The target is a serine/threonine protein kinase from Streptomycetaceae, or possibly one domain of it.

Target sequence: MPTVARAFATAYAEHDAADGGDRSYADAGKRAARLAVGELATDLGQKRPGQEAPWAALRAHQTKQTVKVTSVEVPDGAPAPTPSTAFVRVVYVLTSKPKSGASERRSEQLALRLVHTKFGWRVAELPWA

Starting antibody Fv, with heavy (HC) and light (LC) chains each numbered sequentially: VH: EVQLVQSGAEVKKPGESLKISCKGSGYTFTKYMIGWVRQMPGKGLEWMGIILPLWNMTRYSPSFQGQVTISADKSITTAYLQWSSLKASDTAMYYCAREKPKEGYDYWGQGTLVTVSS VL: DIVMTQTPLSSPVTLGQPASISCRSSQSFLFPSGNAYLSWLQQRPGQPPRLLIYDISNRASGVPDRFSGSGAGTDFTLKISRVEAEDVGVYYCMQIDQGRGTFGGGTKVEIK

In silico complex, binder last:
């Protein structure tokens, strides 16, 4: 369960706009969708018009974004995990490194509802999305 | 019927603490987020932050990070906005609003007027 | 940090005539998802805000079809096809992503 939460956060937030990297802003969502189920998996892989400008900005400087997950925890007051369902908070640092220039870092968090499927744990809900 | 009912107007002095409330009813409280919005007299709306009650997770605007505390009590379907030490510049109307994912703030409280003066 | 800039600041209109309000975002890559959801709110005098439009172009329940939203990228527009007396108030755009919100500065619509 924590392994899938870490992998999802990484796929969800990392964009590689260097030459030979991602082809579009939506590539991150497509990677994250492999760890998701249901409507979320469908939604994550879609290109949206609002993504064109962010992608152009990343491409302009060939920016590579990387994720360091710093915690995966069940928050106080959240429902306790069961064999089939978990509610977790993922905290991570997003580092944006342009080809030339200084890196920028930002702390982020995700709320995830996970379900256990026949293929293992998968993300079913991202309430803040 | 979805309702957000806020606590009554407050008159306070600088340095005092304050906790105002926003009680939700007519819906499953833990399935929606609650945001807090400031409106200074004669000014526009300012987003302060949001809470996801089921996960007890908060996010704050950079302008309000460390200035206020947002919390919730699921058992009484209530969200809170709290100051440890009020300033005169905190004089404003404060709204809570329910956020439906992808749809924004669909229901709003009536507002709580906070007046901070010597 | 995102800044949402609205123009005009004030829009006096004659009853029955159209009004158009513009909202521009200062940045285009603040959120990992790229799913920034733009909404429009109406605040009538002395009242709390009310949702008009969500996700750029969808009218909220009970909102008349004279209100329409459009836009892409960083540029968004709210139109009122024929302004009525009840449309007087301040209109705000709001960008929402992953629970984070940012308001525009507001546009006052008034009857001249």
């Amino acid at each position: 369960m924590p392994t899938v939460a870490r992998a999802f956060a990484t796929a969800y937030a990392e964009h590689d706009a260097a030459d030979g990297g991602d082809r579009s802003y939506a590539d991150a969502g497509k990677r994250a969708a492999r760890l998701a189920v249901g409507e979320l998996a469908t939604d994550l892989g879609q290109k949206r018009p609002g993504q064109e400008a962010p992608w152009a900005a990343l491409r302009a400087h060939q920016t590579k974004q990387t994720v360091k997950v710093t915690s995966v925890e069940v928050p106080d007051g959240a429902p306790a995990p069961t064999p089939s369902t978990a509610f977790v908070r993922v905290v991570y640092v997003l580092t944006s490194k342009p080809k030339s220039g200084a890196s920028e870092r930002r702390s982020e968090q995700l709320a995830l509802r996970l379900v256990h499927t026949k293929f293992g744990w998968r993300v079913a809900e991202l309430p803040w999305a | 019927e979805v309702q957000l009912v806020q606590s009554g107007a407050e008159v306070k002095k600088p340095g005092e603490s304050l906790k105002i409330s926003c009680k939700g009813s007519g819906y499953t409280f833990t399935k929606y987020m609650i945001g807090w919005v400031r409106q200074m007299p004669g000014k526009g709306l300012e987003w302060m932050g949001i809470i996801l009650p089921l996960w007890n997770m908060t996010r704050y605007s950079p302008s309000f990070q460390g200035q206020v505390t947002i919390s919730a009590d699921k058992s009484i379907t209530t969200a809170y906005l709290q100051w440890s030490s009020l300033k005169a510049s905190d004089t404003a109307m404060y709204y809570c609003a329910r956020e439906k994912p992808k749809e924004g703030y669909d229901y709003w409280g009536q507002g709580t007027l906070v007046t901070v003066s010597s | 940090d995102i800044v949402m800039t609205q123009t005009p600041l004030s829009s006096p209109v004659t009853l029955g005539q159209p009004a158009s309000i513009s909202c521009r975002s200062s940045q285009s890559f603040l959120f990992p998802s790229g799913n920034a959801y733009l909404s429009w709110l109406q605040q009538r005098p002395g009242q709390p805000p009310r949702l008009l439009i969500y996700d750029i172009s969808n009218r909220a329940s009970g909102v008349p079809d004279r209100f329409s939203g459009s836009g892409a990228g960083t540029d968004f527009t709210l139109k009122i096809s024929r302004v009525e007396a009840e449309d007087v108030g301040v209109y705000y755009c709001m960008q929402i992503d992953q629970g984070r919100g940012t308001f525009g500065g507001g546009t006052k619509v008034e009857i001249k």

All structures and binding effects here are computed predictions, and nothing has been measured.

Trial 1, HC Arg59His/LC Ser33Thr, is predicted to stabilize the complex. In CDR-H2, histidine stays against target Trp128 and hydrogen-bonds to target Gln109, whose backbone was the arginine's partner. In CDR-L1, position 33 trades a backbone hydrogen bond to target Gln51 for contact with target Tyr12, plausibly helped by threonine's extra methyl group. Either substitution could be responsible, and both enter the parent, the best design so far.

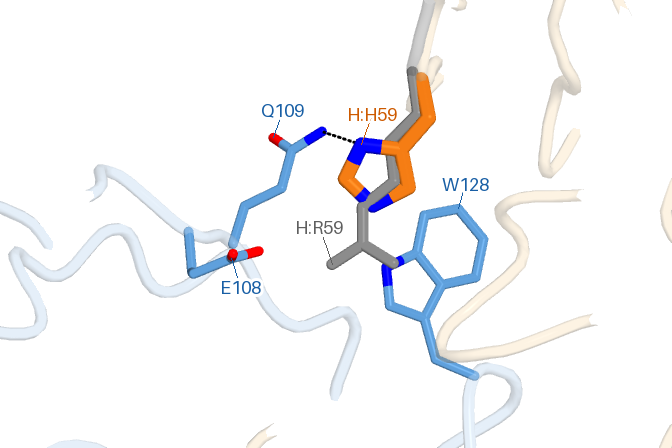
HC Arg59His beside target Glu108, Gln109 and Trp128, with the old side chain gray, the new one orange and target residues blue. These views use one predicted model apiece and draw its polar contacts as dashes; the discussion ignores those that don't recur across predictions.

Trial 2, LC Gln27Ile/Tyr37Glu, gives a large predicted loss. Neither CDR-L1 residue touches the target consistently in the parent, and the variant cannot be placed reliably, so contacts do not explain the result. The parent stays.

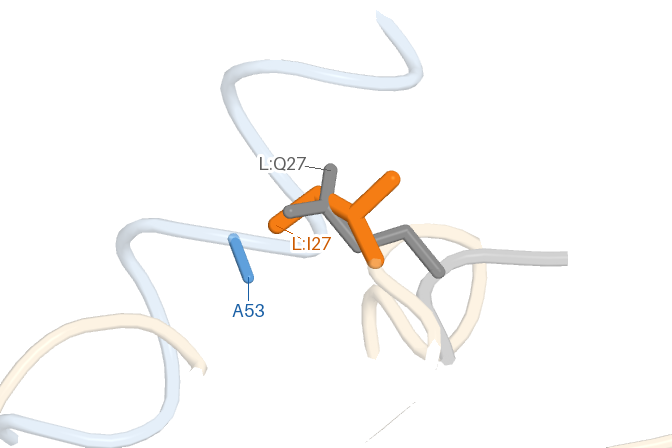
LC Gln27Ile near target Ala53, with the variant overlaid on the parent's pose.

Trial 3, LC Gly34Pro, is a much poorer predicted binder and is dropped. The CDR-L1 glycine grazes target Tyr25, Gly50 and Gln51, whereas proline finds no lasting contact. HC Asn56 and Lys74 also lose hydrogen bonds to the backbone of target Asp76 and Gly77. Proline restricts backbone geometry and, with these particular neighbors, may bend the loop unfavorably.

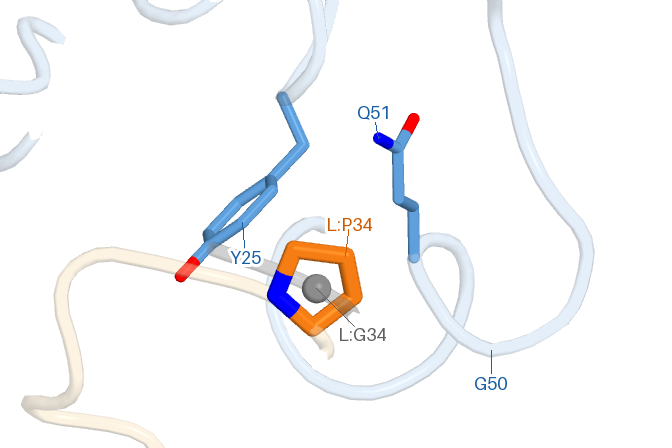
LC Gly34Pro with target Tyr25, Gly50 and Gln51.

In trial 4, HC Met33Leu/LC Thr33Asn, predicted affinity is much lower. The CDR-H1 methionine rests on target Trp128, while the shorter, branched leucine only brushes target Pro127. LC Asn33 gives up target Tyr12 for a backbone hydrogen bond to target Gln51. Losing contact with these aromatic rings is a plausible cost, though the two effects cannot be separated. Neither substitution is kept.

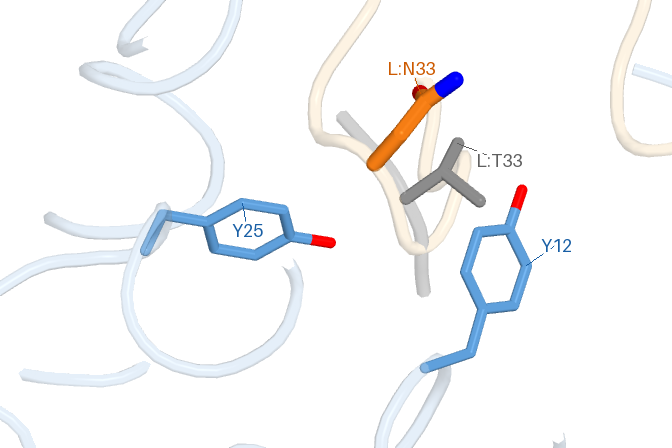
LC Thr33Asn with target Tyr12 and Tyr25.

Trial 5, HC Thr58Ala, is predicted to destabilize the complex severely. This CDR-H2 threonine hydrogen-bonds to target Gln109 through its backbone. Alanine has the same backbone atoms, so the larger side chain may help position them, but the variant's placement is too uncertain to tell. Threonine remains.

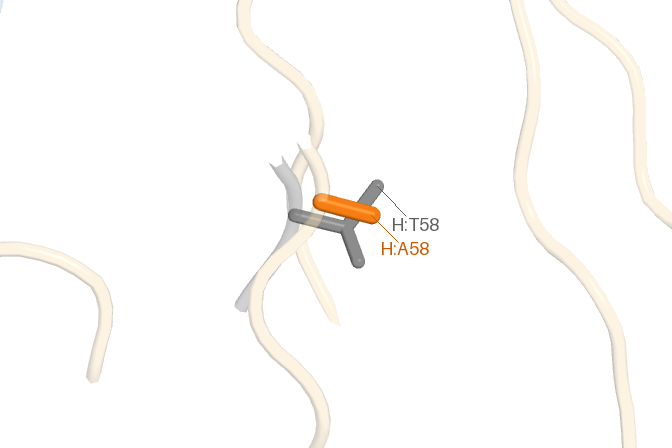
HC Thr58Ala, with no target residue near enough to be drawn.

Trial 6, HC Trp55Leu/LC Asn35Val, brings a predicted loss. The CDR-H2 tryptophan lies against target Phe87, Ala111, Leu112, Arg113 and Pro127 and hydrogen-bonds to the target backbone at Val88 and Leu112. Leucine reaches target Pro75, Phe87 and Ala111 without those bonds. In CDR-L1, valine makes firmer contact with target Arg48 than asparagine does. Leucine may fill its hydrophobic patch less well, but valine could share the blame, and both are discarded.

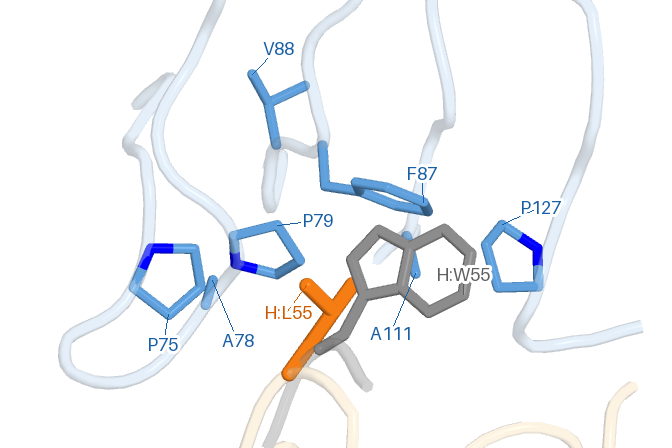
HC Trp55Leu among target residues including Pro75, Phe87, Ala111 and Pro127.

Trial 7, HC Trp55Met, is a better predicted binder. Methionine also gives up tryptophan's hydrogen bonds, but it settles among target Pro75, Ala78, Phe87, Val88 and Ala111. Elsewhere, HC Pro101 gains contact with target Ala129, while HC Asn56 and Met57 lose their links to target Asp76 and Leu110. A flexible, unbranched side chain seems to follow this nonpolar surface well enough to outweigh the losses. This variant becomes the parent.

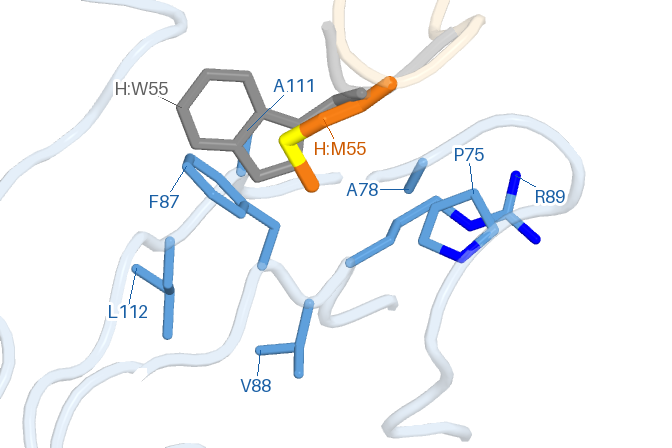
HC Trp55Met among target residues including Pro75, Ala78, Phe87, Val88 and Ala111.

With HC Met57Trp/Thr58Val in trial 8, predicted affinity is far lower. Tryptophan keeps methionine's contacts with target Arg89, Gln109, Ala111 and Trp128, adding target Leu110 and a hydrogen bond to Gln109. However, HC Val58 lacks threonine's backbone bond to that glutamine, and both HC His59 and LC Gln98 lose interactions with target Trp128. The bulky ring may displace its neighbors, or valine may shift the backbone. The parent is unchanged.

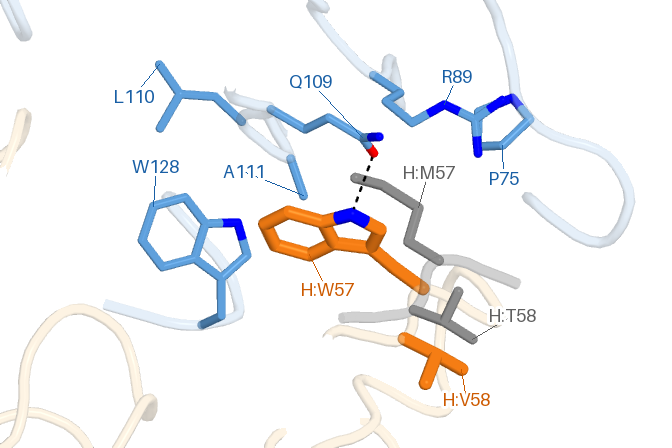
HC Met57Trp/Thr58Val near target residues including Arg89, Gln109, Leu110 and Trp128.

Trial 9, HC His59Arg, leaves predicted affinity about the same. In the current parent, histidine both touches and hydrogen-bonds to target Trp128, and arginine keeps only the packing. The bond therefore looks dispensable, which hints that LC Ser33Thr mattered more in trial 1, although the background has since changed. Histidine stays.

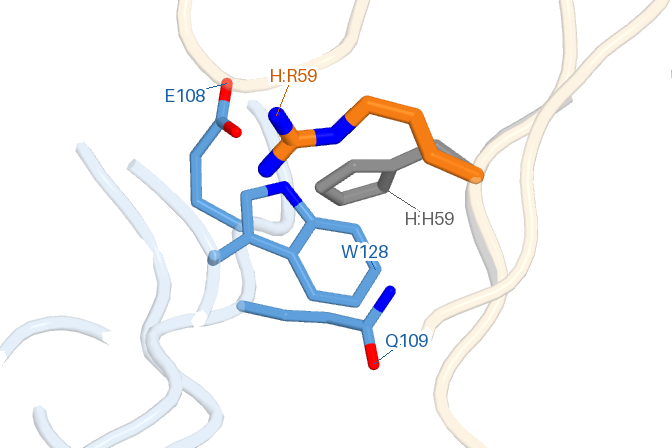
HC His59Arg with target Glu108, Gln109 and Trp128.

Trial 10, HC Met55Phe/LC Phe29Val, produces a large predicted loss and is set aside. HC Phe55 covers much of methionine's patch, losing target Ala78 but adding target Leu112, Pro127 and a backbone hydrogen bond to Arg89. In CDR-L1, Phe29 skims target Pro54 and Ala57, and valine skims only Pro54. LC Gln98 loses its backbone bond to target Trp128. These mixed changes do not clearly explain so large an effect.

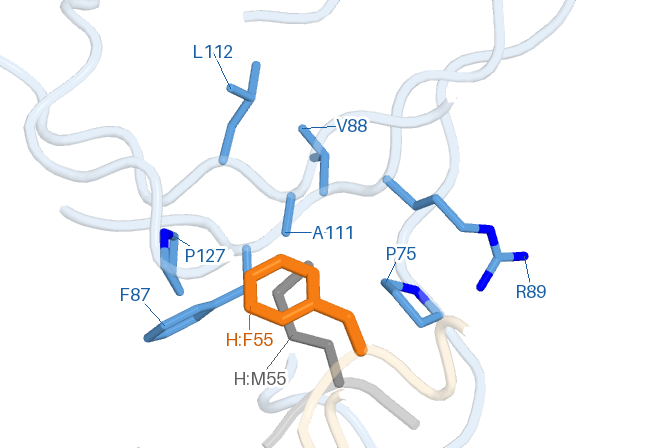
HC Met55Phe among target residues including Phe87, Arg89, Leu112 and Pro127.

Trial 11, HC Met55Leu/LC Gln98Asn, is predicted to destabilize the complex strongly. Leucine misses target Ala78 and Val88, which methionine reaches. In CDR-L3, asparagine preserves the backbone bond to target Trp128 and adds a hydrogen bond to the backbone of target Gln109. Incomplete packing by leucine is again a reasonable suspect, though it is not tested alone. Neither substitution carries forward.

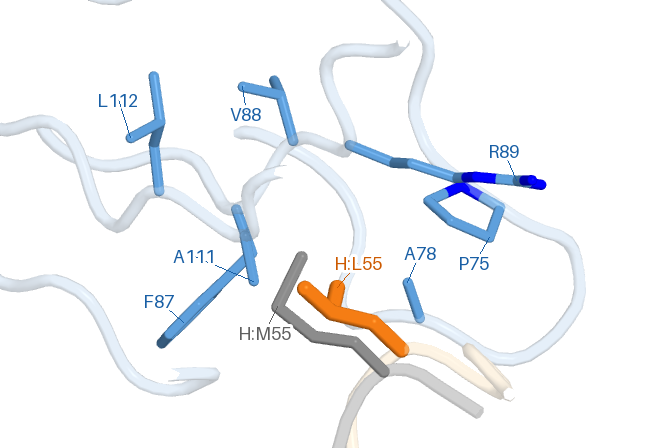
HC Met55Leu among target residues including Pro75, Ala78, Phe87 and Val88.

Trial 12, LC Ser28Arg, is a poorer predicted binder. The CDR-L1 serine lightly touches Ala53 and Pro54 on a target helix, while arginine leans on Ala53 alone. A long, charged side chain may be ill suited to this small nonpolar surface. Serine is retained.

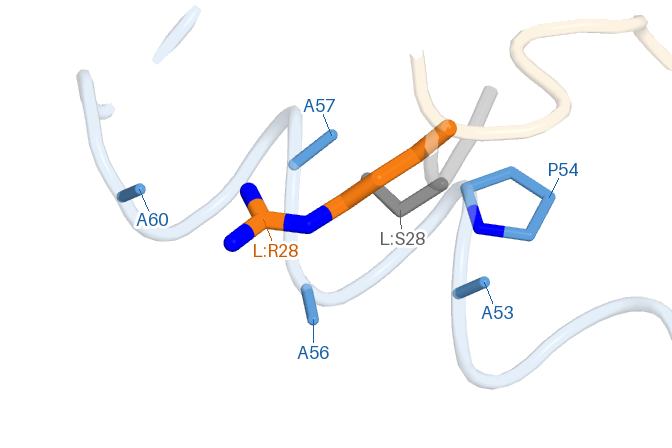
LC Ser28Arg beside target Ala53, Pro54, Ala56, Ala57 and Ala60.

Trial 13, HC Thr58Leu, makes no appreciable difference to predicted affinity. Leucine preserves the backbone hydrogen bond to target Gln109, so threonine's hydroxyl appears unnecessary. Taken with the alanine and valine variants, this suggests that a side chain is acceptable here if it keeps the backbone in place. The parent keeps threonine.

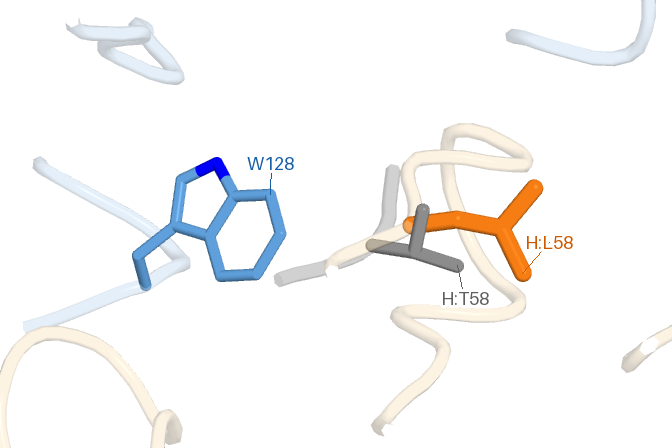
HC Thr58Leu near target Trp128.

Trial 14, LC Phe29Pro/Gly34Pro, yields a predicted gain and becomes the parent. LC Pro29 exchanges phenylalanine's glancing contacts with target Pro54 and Ala57 for a seat against target His61. LC Pro34 presses on target Tyr25 and Pro54, where glycine only grazed the surface. Nearby, LC Gln27 meets target Pro54, and the LC Leu30 backbone hydrogen-bonds to target Gln65 and Ser96. Since Gly34Pro alone is a large predicted loss in the earlier parent, the prolines probably reshape CDR-L1 together, though Phe29Pro is never tested separately.

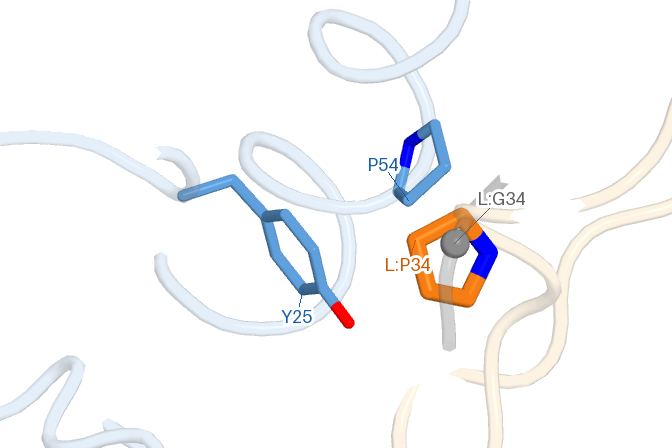
LC Gly34Pro with target Tyr25 and Pro54.

The trial 14 variant ranks highest in the series and is a far better predicted binder than the start, with a confidently modelled interface. It carries HC Trp55Met/Arg59His and LC Phe29Pro/Ser33Thr/Gly34Pro.

Its sequence: VH: EVQLVQSGAEVKKPGESLKISCKGSGYTFTKYMIGWVRQMPGKGLEWMGIILPLMNMTHYSPSFQGQVTISADKSITTAYLQWSSLKASDTAMYYCAREKPKEGYDYWGQGTLVTVSS VL: DIVMTQTPLSSPVTLGQPASISCRSSQSPLFPTPNAYLSWLQQRPGQPPRLLIYDISNRASGVPDRFSGSGAGTDFTLKISRVEAEDVGVYYCMQIDQGRGTFGGGTKVEIK

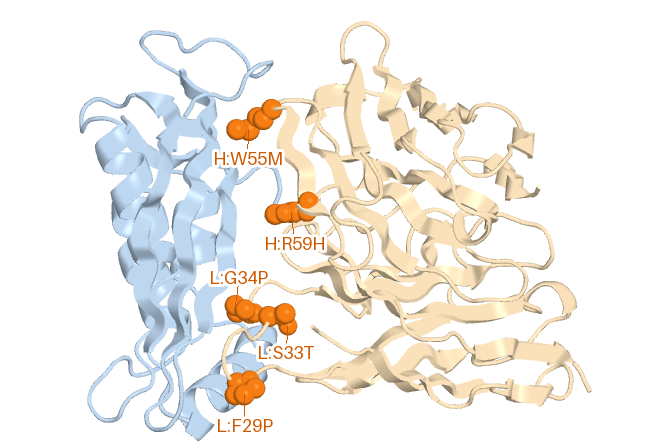
The whole final complex, with the target pale blue, the binder pale orange and side chains that differ from the start as orange spheres.

On the heavy chain, the predictions favor well-fitted hydrophobic side chains. Methionine is the best residue tried at HC 55, facing the target patch around Pro75, Phe87 and Ala111, and it supplies the only predicted gain traced to a single substitution. HC Met33, Leu52 and Met57 gather around target Trp128, joined by either histidine or arginine at HC 59. At HC 58, threonine or leucine maintains the backbone bond to target Gln109.

On the light chain, the predictions favor prolines at both LC 29 and 34, against the target's helices. In that arrangement, the hydrophobic LC Leu30 and Phe31 lie on the target strands around Ser96 and Glu104. The polar LC Asn35 and Gln98 hydrogen-bond to target Tyr12, and LC Arg100 forms a salt bridge with target Glu108.

The predictions disfavor alanine at HC 58, arginine at LC 28 and proline at LC 34 without its partner. Less certainly, because the evidence comes from paired substitutions, they also argue against leucine or phenylalanine at HC 55, LC Gln27Ile/Tyr37Glu, and changes that loosen the packing around target Trp128.